# Antibody swaps against a glutaredoxin family protein

The target is a glutaredoxin family protein from a Gammaproteobacteria bacterium.

Target sequence: MIEFKVYSRSGCHLCEDLLQQLYALQQTHDFSVTEVDVDLSPQLIRRYGSQVPVVTCGDEQICHYFLDQAAILNKLVV

Starting antibody Fv, numbered sequentially along each chain: VH: QVQLVQSGAEVKKPGASVKVSCKAFGYTFTVGLIHWVRQAPGQGLEWVGWIRHDDGKTRYAQKFQGRVTMTRDTSISTAYMELSRLRSDDTAVYYCARMDDPDSVYFESWGQGTMVTVSS VL: DIQMTQSPSSVSASVGDRVTIACQASQYVIKSLNWYQQRPGKAPQLLIYKASNLQSGVPSRFSGSGSGTDFTLTINSLQPEDFATYYCQQAYVEVSTFGGGTKLEIK

Modelled complex:
Amino acid sequence: MIEFKVYSRSGCHLCEDLLQQLYALQQTHDFSVTEVDVDLSPQLIRRYGSQVPVVTCGDEQICHYFLDQAAILNKLVV
Amino acid sequence: QVQLVQSGAEVKKPGASVKVSCKAFGYTFTVGLIHWVRQAPGQGLEWVGWIRHDDGKTRYAQKFQGRVTMTRDTSISTAYMELSRLRSDDTAVYYCARMDDPDSVYFESWGQGTMVTVSS
Amino acid sequence: DIQMTQSPSSVSASVGDRVTIACQASQYVIKSLNWYQQRPGKAPQLLIYKASNLQSGVPSRFSGSGSGTDFTLTINSLQPEDFATYYCQQAYVEVSTFGGGTKLEIK
């Protein structure tokens, strides 16, 4: 099962909207989602803090700010 | 405070191209997005697209696909919108706009607008 | 694209009146709907973000409500400076869209 990580923070408007869309997509596609709060780690703040929400698959950044649904679905096609 | 200053009015003939600039002051130009919105005389606001500062990625409204190109030069804090194959119904005021908070979804700062007139 | 239907397209009102403007999204946008005021010859200015939050400096006579697809902007006790055009905007998805506008004119 493909796993997407979503780097986010509390109170982030774009994060709420992206996650809602990603969970809606999960209702019709087989993948898992792991939410990561960037504010728990100084390393995460440096890497992702100005870009949240950030969606990754493994080490690859898939999209940020807005969900790229086509890019998500392309990862599910192997 | 954030300030967006746009280039001056342009008069063009049908078939030409126009490139509008938007210079930003008072924020880090490497974070967030610049949106472009136009308004034909007596008409409503129409979203054209956005450009993302950090990587230059763009998204355009479907009706502008293939005719609009958005770019930016981070070294001079300036975004650009170029519209090609101009027609008379492209006559409009073109605004740049941004979110002051990069994780927000609303436009707090607007440029003053650039009038583009397309006439024979 | 998410289409935004705004009504009425224009309204005539007097100072002191209460005015309500409606905005309907073609798809669910949760609360990601914003309201802008535009005076003639000026750039639009943000009034309300995320359906109901007043932007700093906006008078309390402005209020917004709604969720999902149906939203309203209300102006209580209309003032002379409120005669302008009002636009709603969804920014839920990466392709943003505006309503057609509501022109508020003095009676």
């Amino acid at each position: 099962m493909i796993e997407f990580k979503v780097y986010s923070r509390s109170g982030c408007h774009l994060c709420e909207d992206l996650l809602q869309q990603l969970y809606a997509l999960q209702q019709t596609h087989d993948f898992s989602v792991t939410e990561v709060d960037v504010d728990l780690s100084p390393q995460l703040i440096r890497r992702y803090g100005s870009q949240v929400p950030v969606v990754t698959c493994g080490d690859e950044q898939i999209c940020h700010y807005f969900l790229d649904q086509a890019a998500i679905l392309n990862k599910l096609v192997v | 405070q954030v300030q967006l200053v746009q280039s001056g009015a342009e008069v063009k003939k049908p078939g030409a191209s126009v490139k509008v600039s938007c210079k930003a002051f008072g924020y880090t130009f490497t974070v967030g997005l610049i949106h472009w919105v136009r308004q034909a005389p007596g008409q409503g606001l129409e979203w054209v697209g956005w450009i993302r500062h950090d990587d230059g990625k763009t998204r355009y409204a479907q009706k502008f696909q293939g005719r609009v190109t958005m770019t930016r030069d981070t070294s001079i804090s300036t975004a650009y919108m170029e519209l090609s194959r101009l027609r008379s119904d492209d006559t409009a005021v073109y605004y740049c706009a941004r979110m002051d908070d990069p994780d927000s979804v609303y436009f707090e700062s607007w440029g003053q607008g650039t009038m583009v007139t397309v006439s024979s | 694209d998410i289409q935004m239907t705004q009504s009425p397209s224009s309204v005539s009102a007097s100072v002191g009146d209460r005015v309500t403007i409606a905005c309907q999204a073609s798809q669910y946008v949760i609360k990601s709907l914003n309201w802008y005021q535009q005076r003639p010859g000026k750039a639009p200015q943000l009034l309300i973000y995320k359906a109901s939050n007043l932007q700093s400096g906006v008078p309390s006579r402005f209020s917004g409500s709604g969720s999902g697809t149906d939203f309203t902007l209300t102006i209580n006790s209309l003032q002379p400076e409120d005669f302008a055009t009002y636009y709603c905007q969804q920014a839920y998805v990466e392709v943003s869209t505006f309503g057609g506008g509501t022109k508020l004119e003095i009676k």

Every structure here, and every gain, loss or lack of change, is computed rather than measured.

## The heavy-chain loops

What does heavy Arg52Asp do to the starting parent?

Result: Predicted affinity is much lower. Arg52, in CDR-H2, hydrogen-bonds to the side chain and backbone of target His64 and rests against His64 and Tyr65. The mutant cannot be placed reliably, but short, negative aspartate probably cannot reproduce that arrangement.

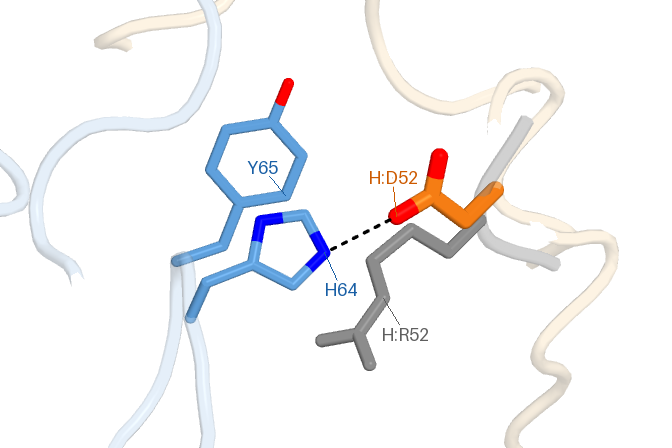
Heavy Arg52Asp beside target His64 and Tyr65, with the old side chain gray, the new one orange and target residues blue. Only one of the repeated predictions is pictured each time, with dashes for its possible hydrogen bonds; the discussion ignores those that don't recur across predictions.

How does heavy Arg52Gly compare with the parent?

Result: This swap is expected to hurt badly. No dependable binding mode emerges, and glycine has no side chain to replace arginine's contacts with target His64 and Tyr65.

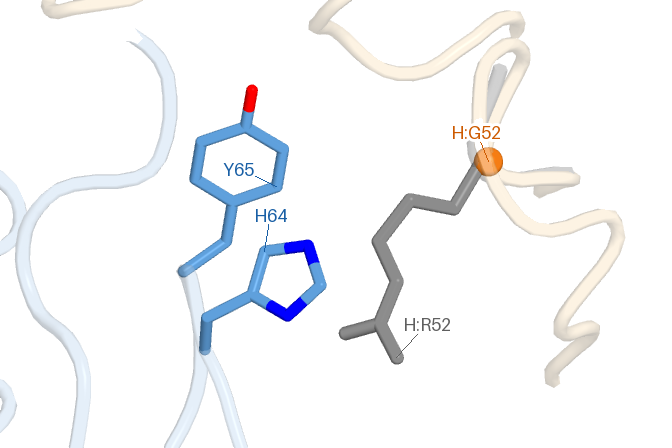
Heavy Arg52Gly overlaid on the parent's pose, with target His64 and Tyr65.

What about heavy Gly32Arg/Arg52Gln/Val105Thr?

Result: Predicted affinity is far lower. Besides Arg52, this alters Gly32, whose backbone hydrogen-bonds to target Tyr65, and Val105, which lies against target Leu14. The mutant's placement is uncertain, and the swaps' effects cannot be separated.

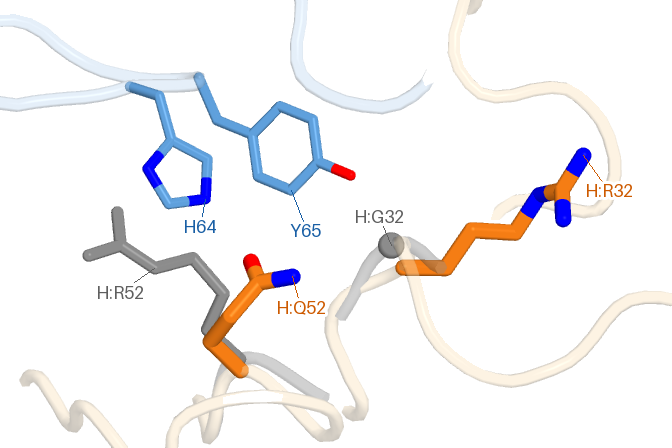
Heavy Gly32Arg/Arg52Gln overlaid on the parent's pose, with target His64 and Tyr65.

What follows from heavy Ile34Phe/Asp103Tyr?

Result: Predicted affinity is about the same, so the parent stays. Neither residue at heavy 34 steadily touches the target. In CDR-H3, Tyr103 keeps aspartate's contact with target Cys12 and backbone bonds to His13 and Leu14. It adds packing against target Arg9 and Val52 and hydrogen bonds to Arg9 and the Gly49 backbone. The contacts do not explain the lack of gain.

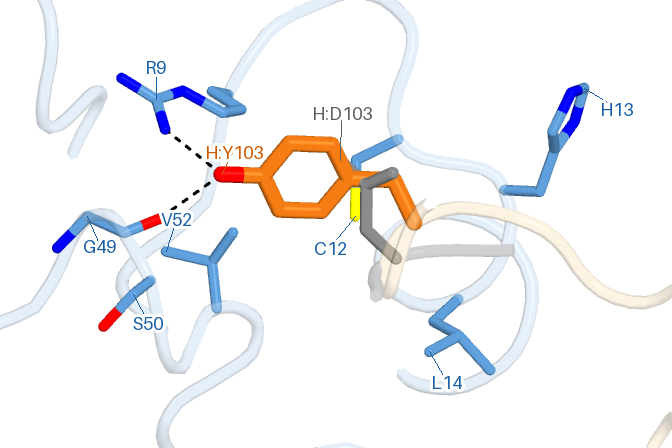
Heavy Asp103Tyr among target Arg9, Cys12, His13, Leu14, Gly49 and Val52.

## Around target Gln20 and Phe66

How does light Ile30Thr/Glu94Leu fare?

Result: The pair is expected to hurt greatly. In the parent, Ile30 in CDR-L1 meets target Gln20, and Glu94 in CDR-L3 meets target Phe66. The mutant gives no trustworthy complex, and either swap could be responsible.

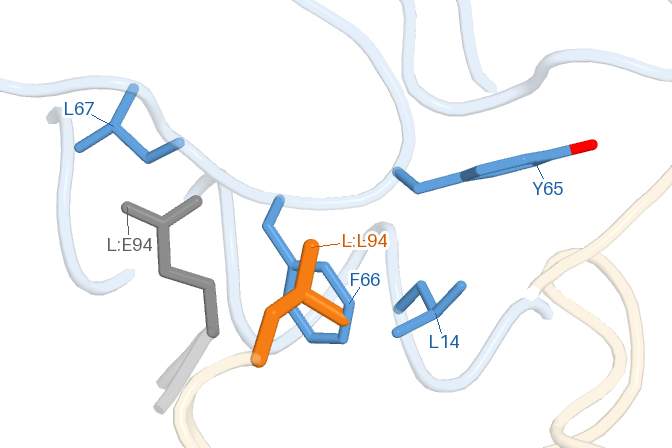
Light Glu94Leu overlaid on the parent's pose, with target Leu14, Tyr65, Phe66 and Leu67.

What happens with light Tyr92Ser?

Result: The mutant has much lower predicted affinity. Tyr92 lies against target Asp17 and Gln21 and bonds to Gln21 through its backbone. Serine's contacts are unresolved, but it is probably too small to cover this helix surface.

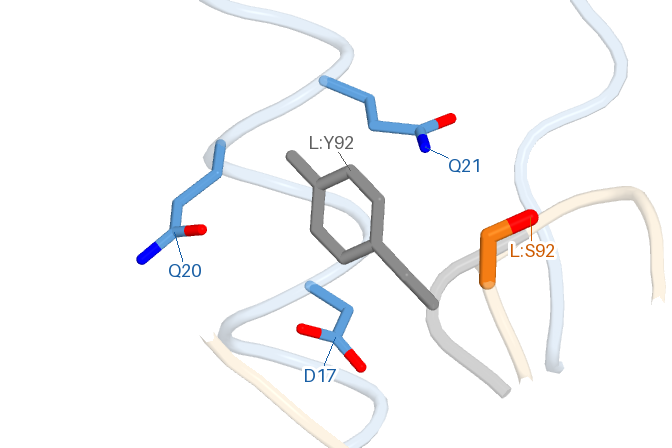
Light Tyr92Ser beside target Asp17, Gln20 and Gln21.

What is the effect of light Glu94Arg?

Result: Predicted affinity is far lower. The swap reverses the charge of a side chain touching target Phe66. With no reliable placement for the mutant, the contacts leave the loss unexplained.

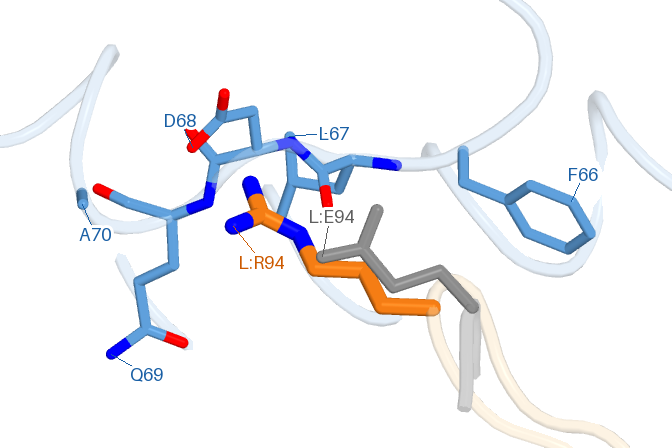
Light Glu94Arg overlaid on the parent's pose, with target Phe66 through Ala70.

And heavy Leu33Pro?

Result: It is expected to hurt severely. Leu33 in CDR-H1 nestles against target Tyr65 and Phe66. Proline may sacrifice that packing or bend the backbone at neighboring heavy Gly32, though the modelled complex is too uncertain to tell.

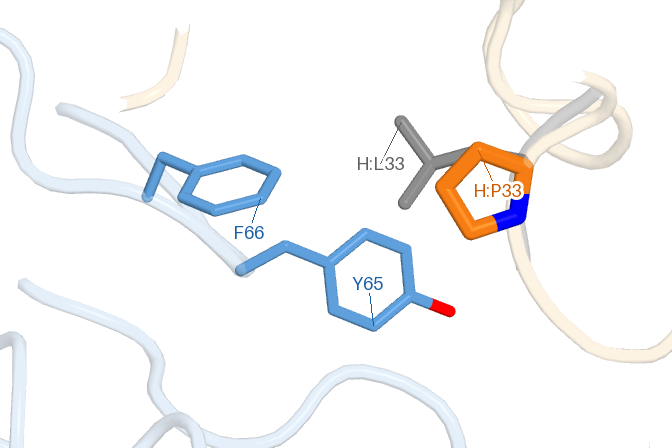
Heavy Leu33Pro overlaid on the parent's pose, with target Tyr65 and Phe66.

## The target helix near His13 and Leu14

What does heavy Pro102Ile with light Ile30Arg do?

Result: Predicted affinity is much higher, and this mutant becomes the parent. Where light Ile30 touched target Gln20, arginine forms salt bridges with Glu16 and Asp17 and a hydrogen bond to His13. Heavy 102 only grazes the target before and after. Charge pairing is therefore a plausible cause, although neither swap is tested alone.

Elsewhere, light Tyr28 now meets target Gln20, light Ser32 bonds to target His13, and light Glu94 sits near the similarly charged target Asp68. Heavy Asp103 loses its backbone bonds to the target, and light Lys50 loses its salt bridge to target Asp17.

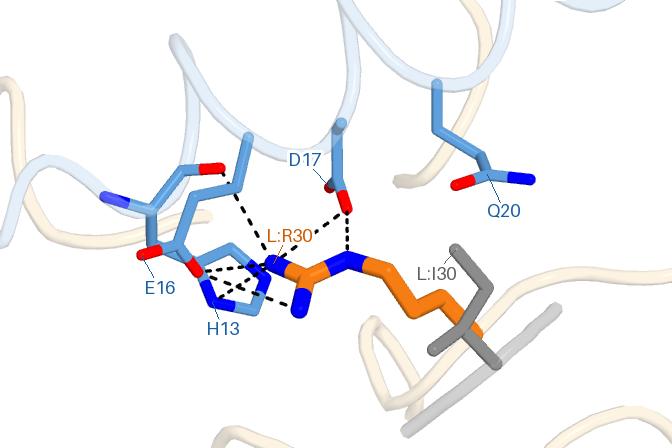
Light Ile30Arg with target His13, Glu16, Asp17 and Gln20.

How does heavy Asp101Thr affect this parent?

Result: The swap is expected to help and is carried forward. Aspartate only brushes target Leu14, whereas threonine settles against Leu14 and Tyr65. A neutral side chain with a methyl group probably suits this largely nonpolar patch better than a charge does.

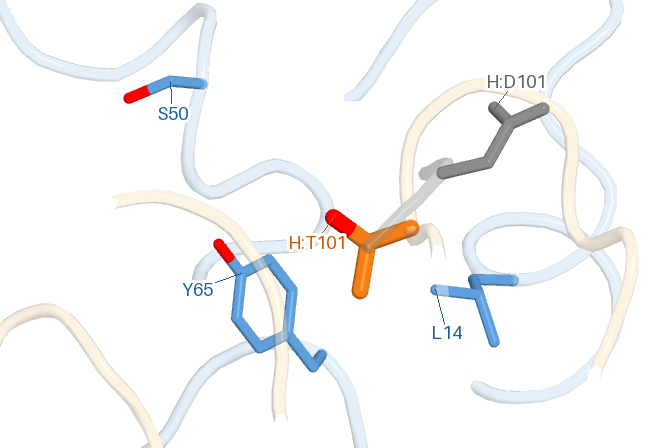
Heavy Asp101Thr with target Leu14, Ser50 and Tyr65.

## Across the heavy and light contact surfaces

What comes of heavy Arg52Phe/Thr101Asp with light Arg30Thr?

Result: Predicted affinity is far lower, and no clear binding mode emerges. Phenylalanine cannot supply Arg52's hydrogen bonds to target His64, and light Thr30 cannot form salt bridges with target Glu16 and Asp17. Heavy Asp101 also undoes the preceding swap. Each may contribute.

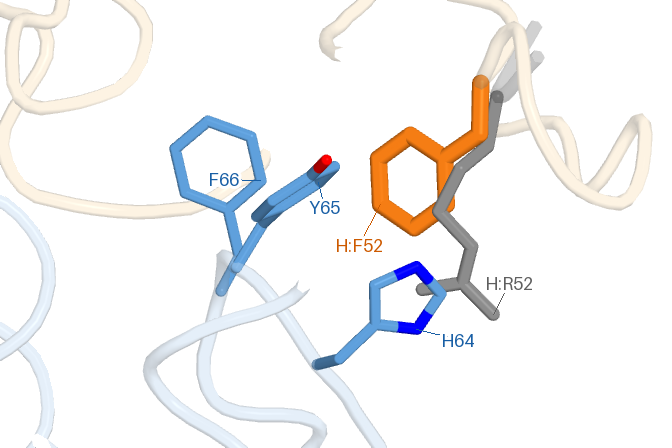
Heavy Arg52Phe beside target His64, Tyr65 and Phe66.

What about heavy Arg52Glu with light Arg30Ser/Tyr92Ala?

Result: This combination is expected to hurt greatly. It removes the arginines facing target His64 and the acidic helix patch, along with the ring against target Asp17 and Gln21. The new contacts cannot be assigned reliably, nor the loss divided among the swaps.

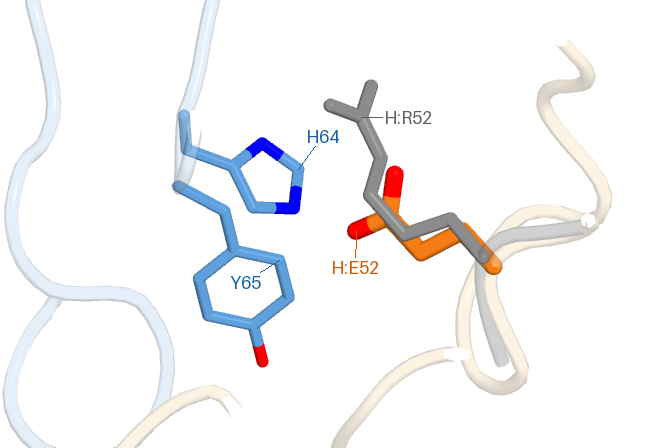
Heavy Arg52Glu overlaid on the parent's pose, with target His64 and Tyr65.

How does heavy Tyr106Ala with light Tyr92Phe/Val93Thr fare?

Result: Predicted affinity is higher, making this the new parent. Light Phe92 keeps tyrosine's contacts with target Asp17 and Gln21 and adds Gln20, suggesting that the hydroxyl is dispensable. Before and after, light 93 only skims target Gln21 and Phe66, and heavy 106 makes no lasting contact. Light Arg30 gains packing against target Gln20, while heavy Leu33 loses it against target Phe66. No single swap can take the credit.

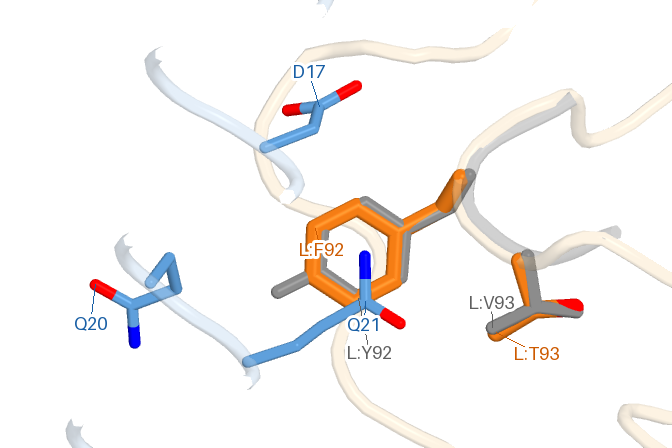
Light Tyr92Phe/Val93Thr with target Asp17, Gln20 and Gln21.

What happens with heavy Arg52Asp/Thr101Asp and light Phe92Tyr?

Result: Together they are expected to hurt badly. Heavy Asp52 still hydrogen-bonds to target His64 but lacks arginine's packing and its bond to the backbone. Heavy Asp101 loses target Leu14 and Tyr65, and light Tyr92 loses target Gln20. Although heavy Leu33 regains target Phe66, heavy Trp50 loses it, and heavy Asp54 no longer bonds to target Gln51 or His64, suggesting a wider disturbance of CDR-H2.

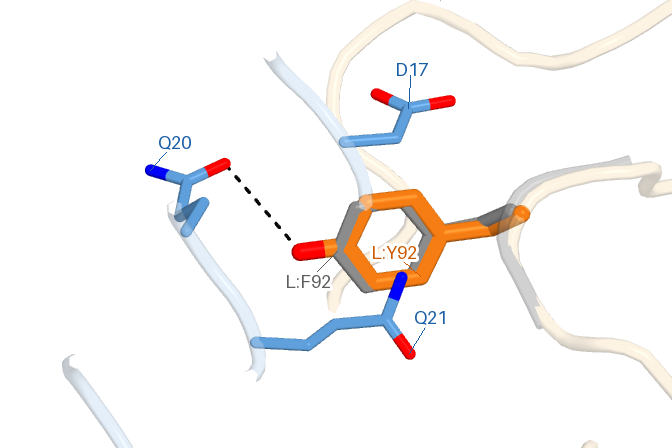
Light Phe92Tyr beside target Asp17, Gln20 and Gln21.

What does heavy Arg52Leu with light Ala91Arg/Phe92Tyr do?

Result: Predicted affinity is much lower. Leucine preserves packing against target His64 and Tyr65 but none of arginine's hydrogen bonds. Light Arg91 forms a salt bridge with target Asp17, which alanine scarcely reached. Light Tyr92 loses target Gln20, and heavy Leu33 regains target Phe66. The missing hydrogen bonds may outweigh the additions, though this mutant does not isolate them.

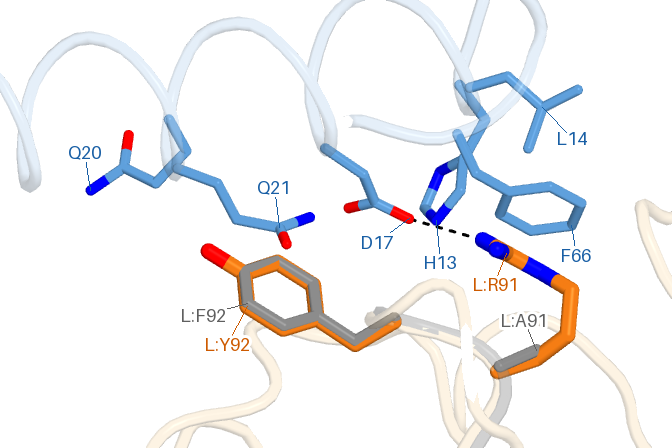
Light Ala91Arg/Phe92Tyr with target His13, Leu14, Asp17, Gln20, Gln21 and Phe66.

## The whole interface

The best design carries heavy Asp101Thr/Pro102Ile/Tyr106Ala and light Ile30Arg/Tyr92Phe/Val93Thr. Its predicted affinity is far higher than the starting antibody's, and its interface is modelled with confidence.

Final sequence: VH: QVQLVQSGAEVKKPGASVKVSCKAFGYTFTVGLIHWVRQAPGQGLEWVGWIRHDDGKTRYAQKFQGRVTMTRDTSISTAYMELSRLRSDDTAVYYCARMDTIDSVAFESWGQGTMVTVSS VL: DIQMTQSPSSVSASVGDRVTIACQASQYVRKSLNWYQQRPGKAPQLLIYKASNLQSGVPSRFSGSGSGTDFTLTINSLQPEDFATYYCQQAFTEVSTFGGGTKLEIK

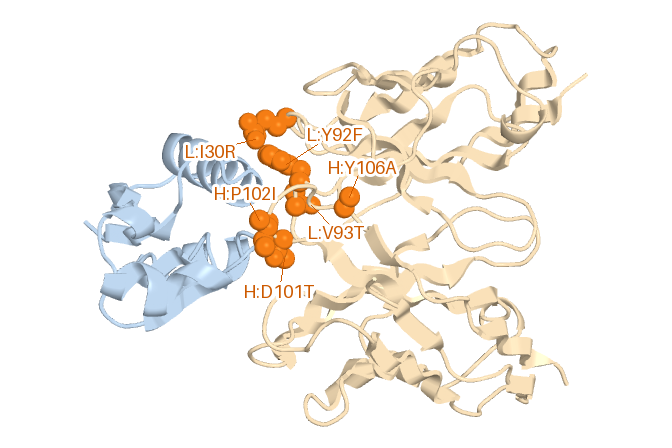
The final complex, with the target pale blue, the binder pale orange and side chains that differ from the start as orange spheres.

On the heavy chain, the predictions favor arginine at 52, combining hydrogen bonds and packing around target His64 and Tyr65, and neutral threonine over aspartate at 101, against target Leu14 and Tyr65. Heavy Gly32, Leu33, Trp50 and Asp54 support this region. On the light chain, they favor designs with arginine at 30, facing target Glu16 and Asp17, and an aromatic ring at 92 along the same helix.

The predictions argue against replacing heavy Arg52, putting proline at heavy 33 or shrinking light 92 to a small side chain. They also favor glutamate over arginine at light 94, despite the nearby negative charge of target Asp68.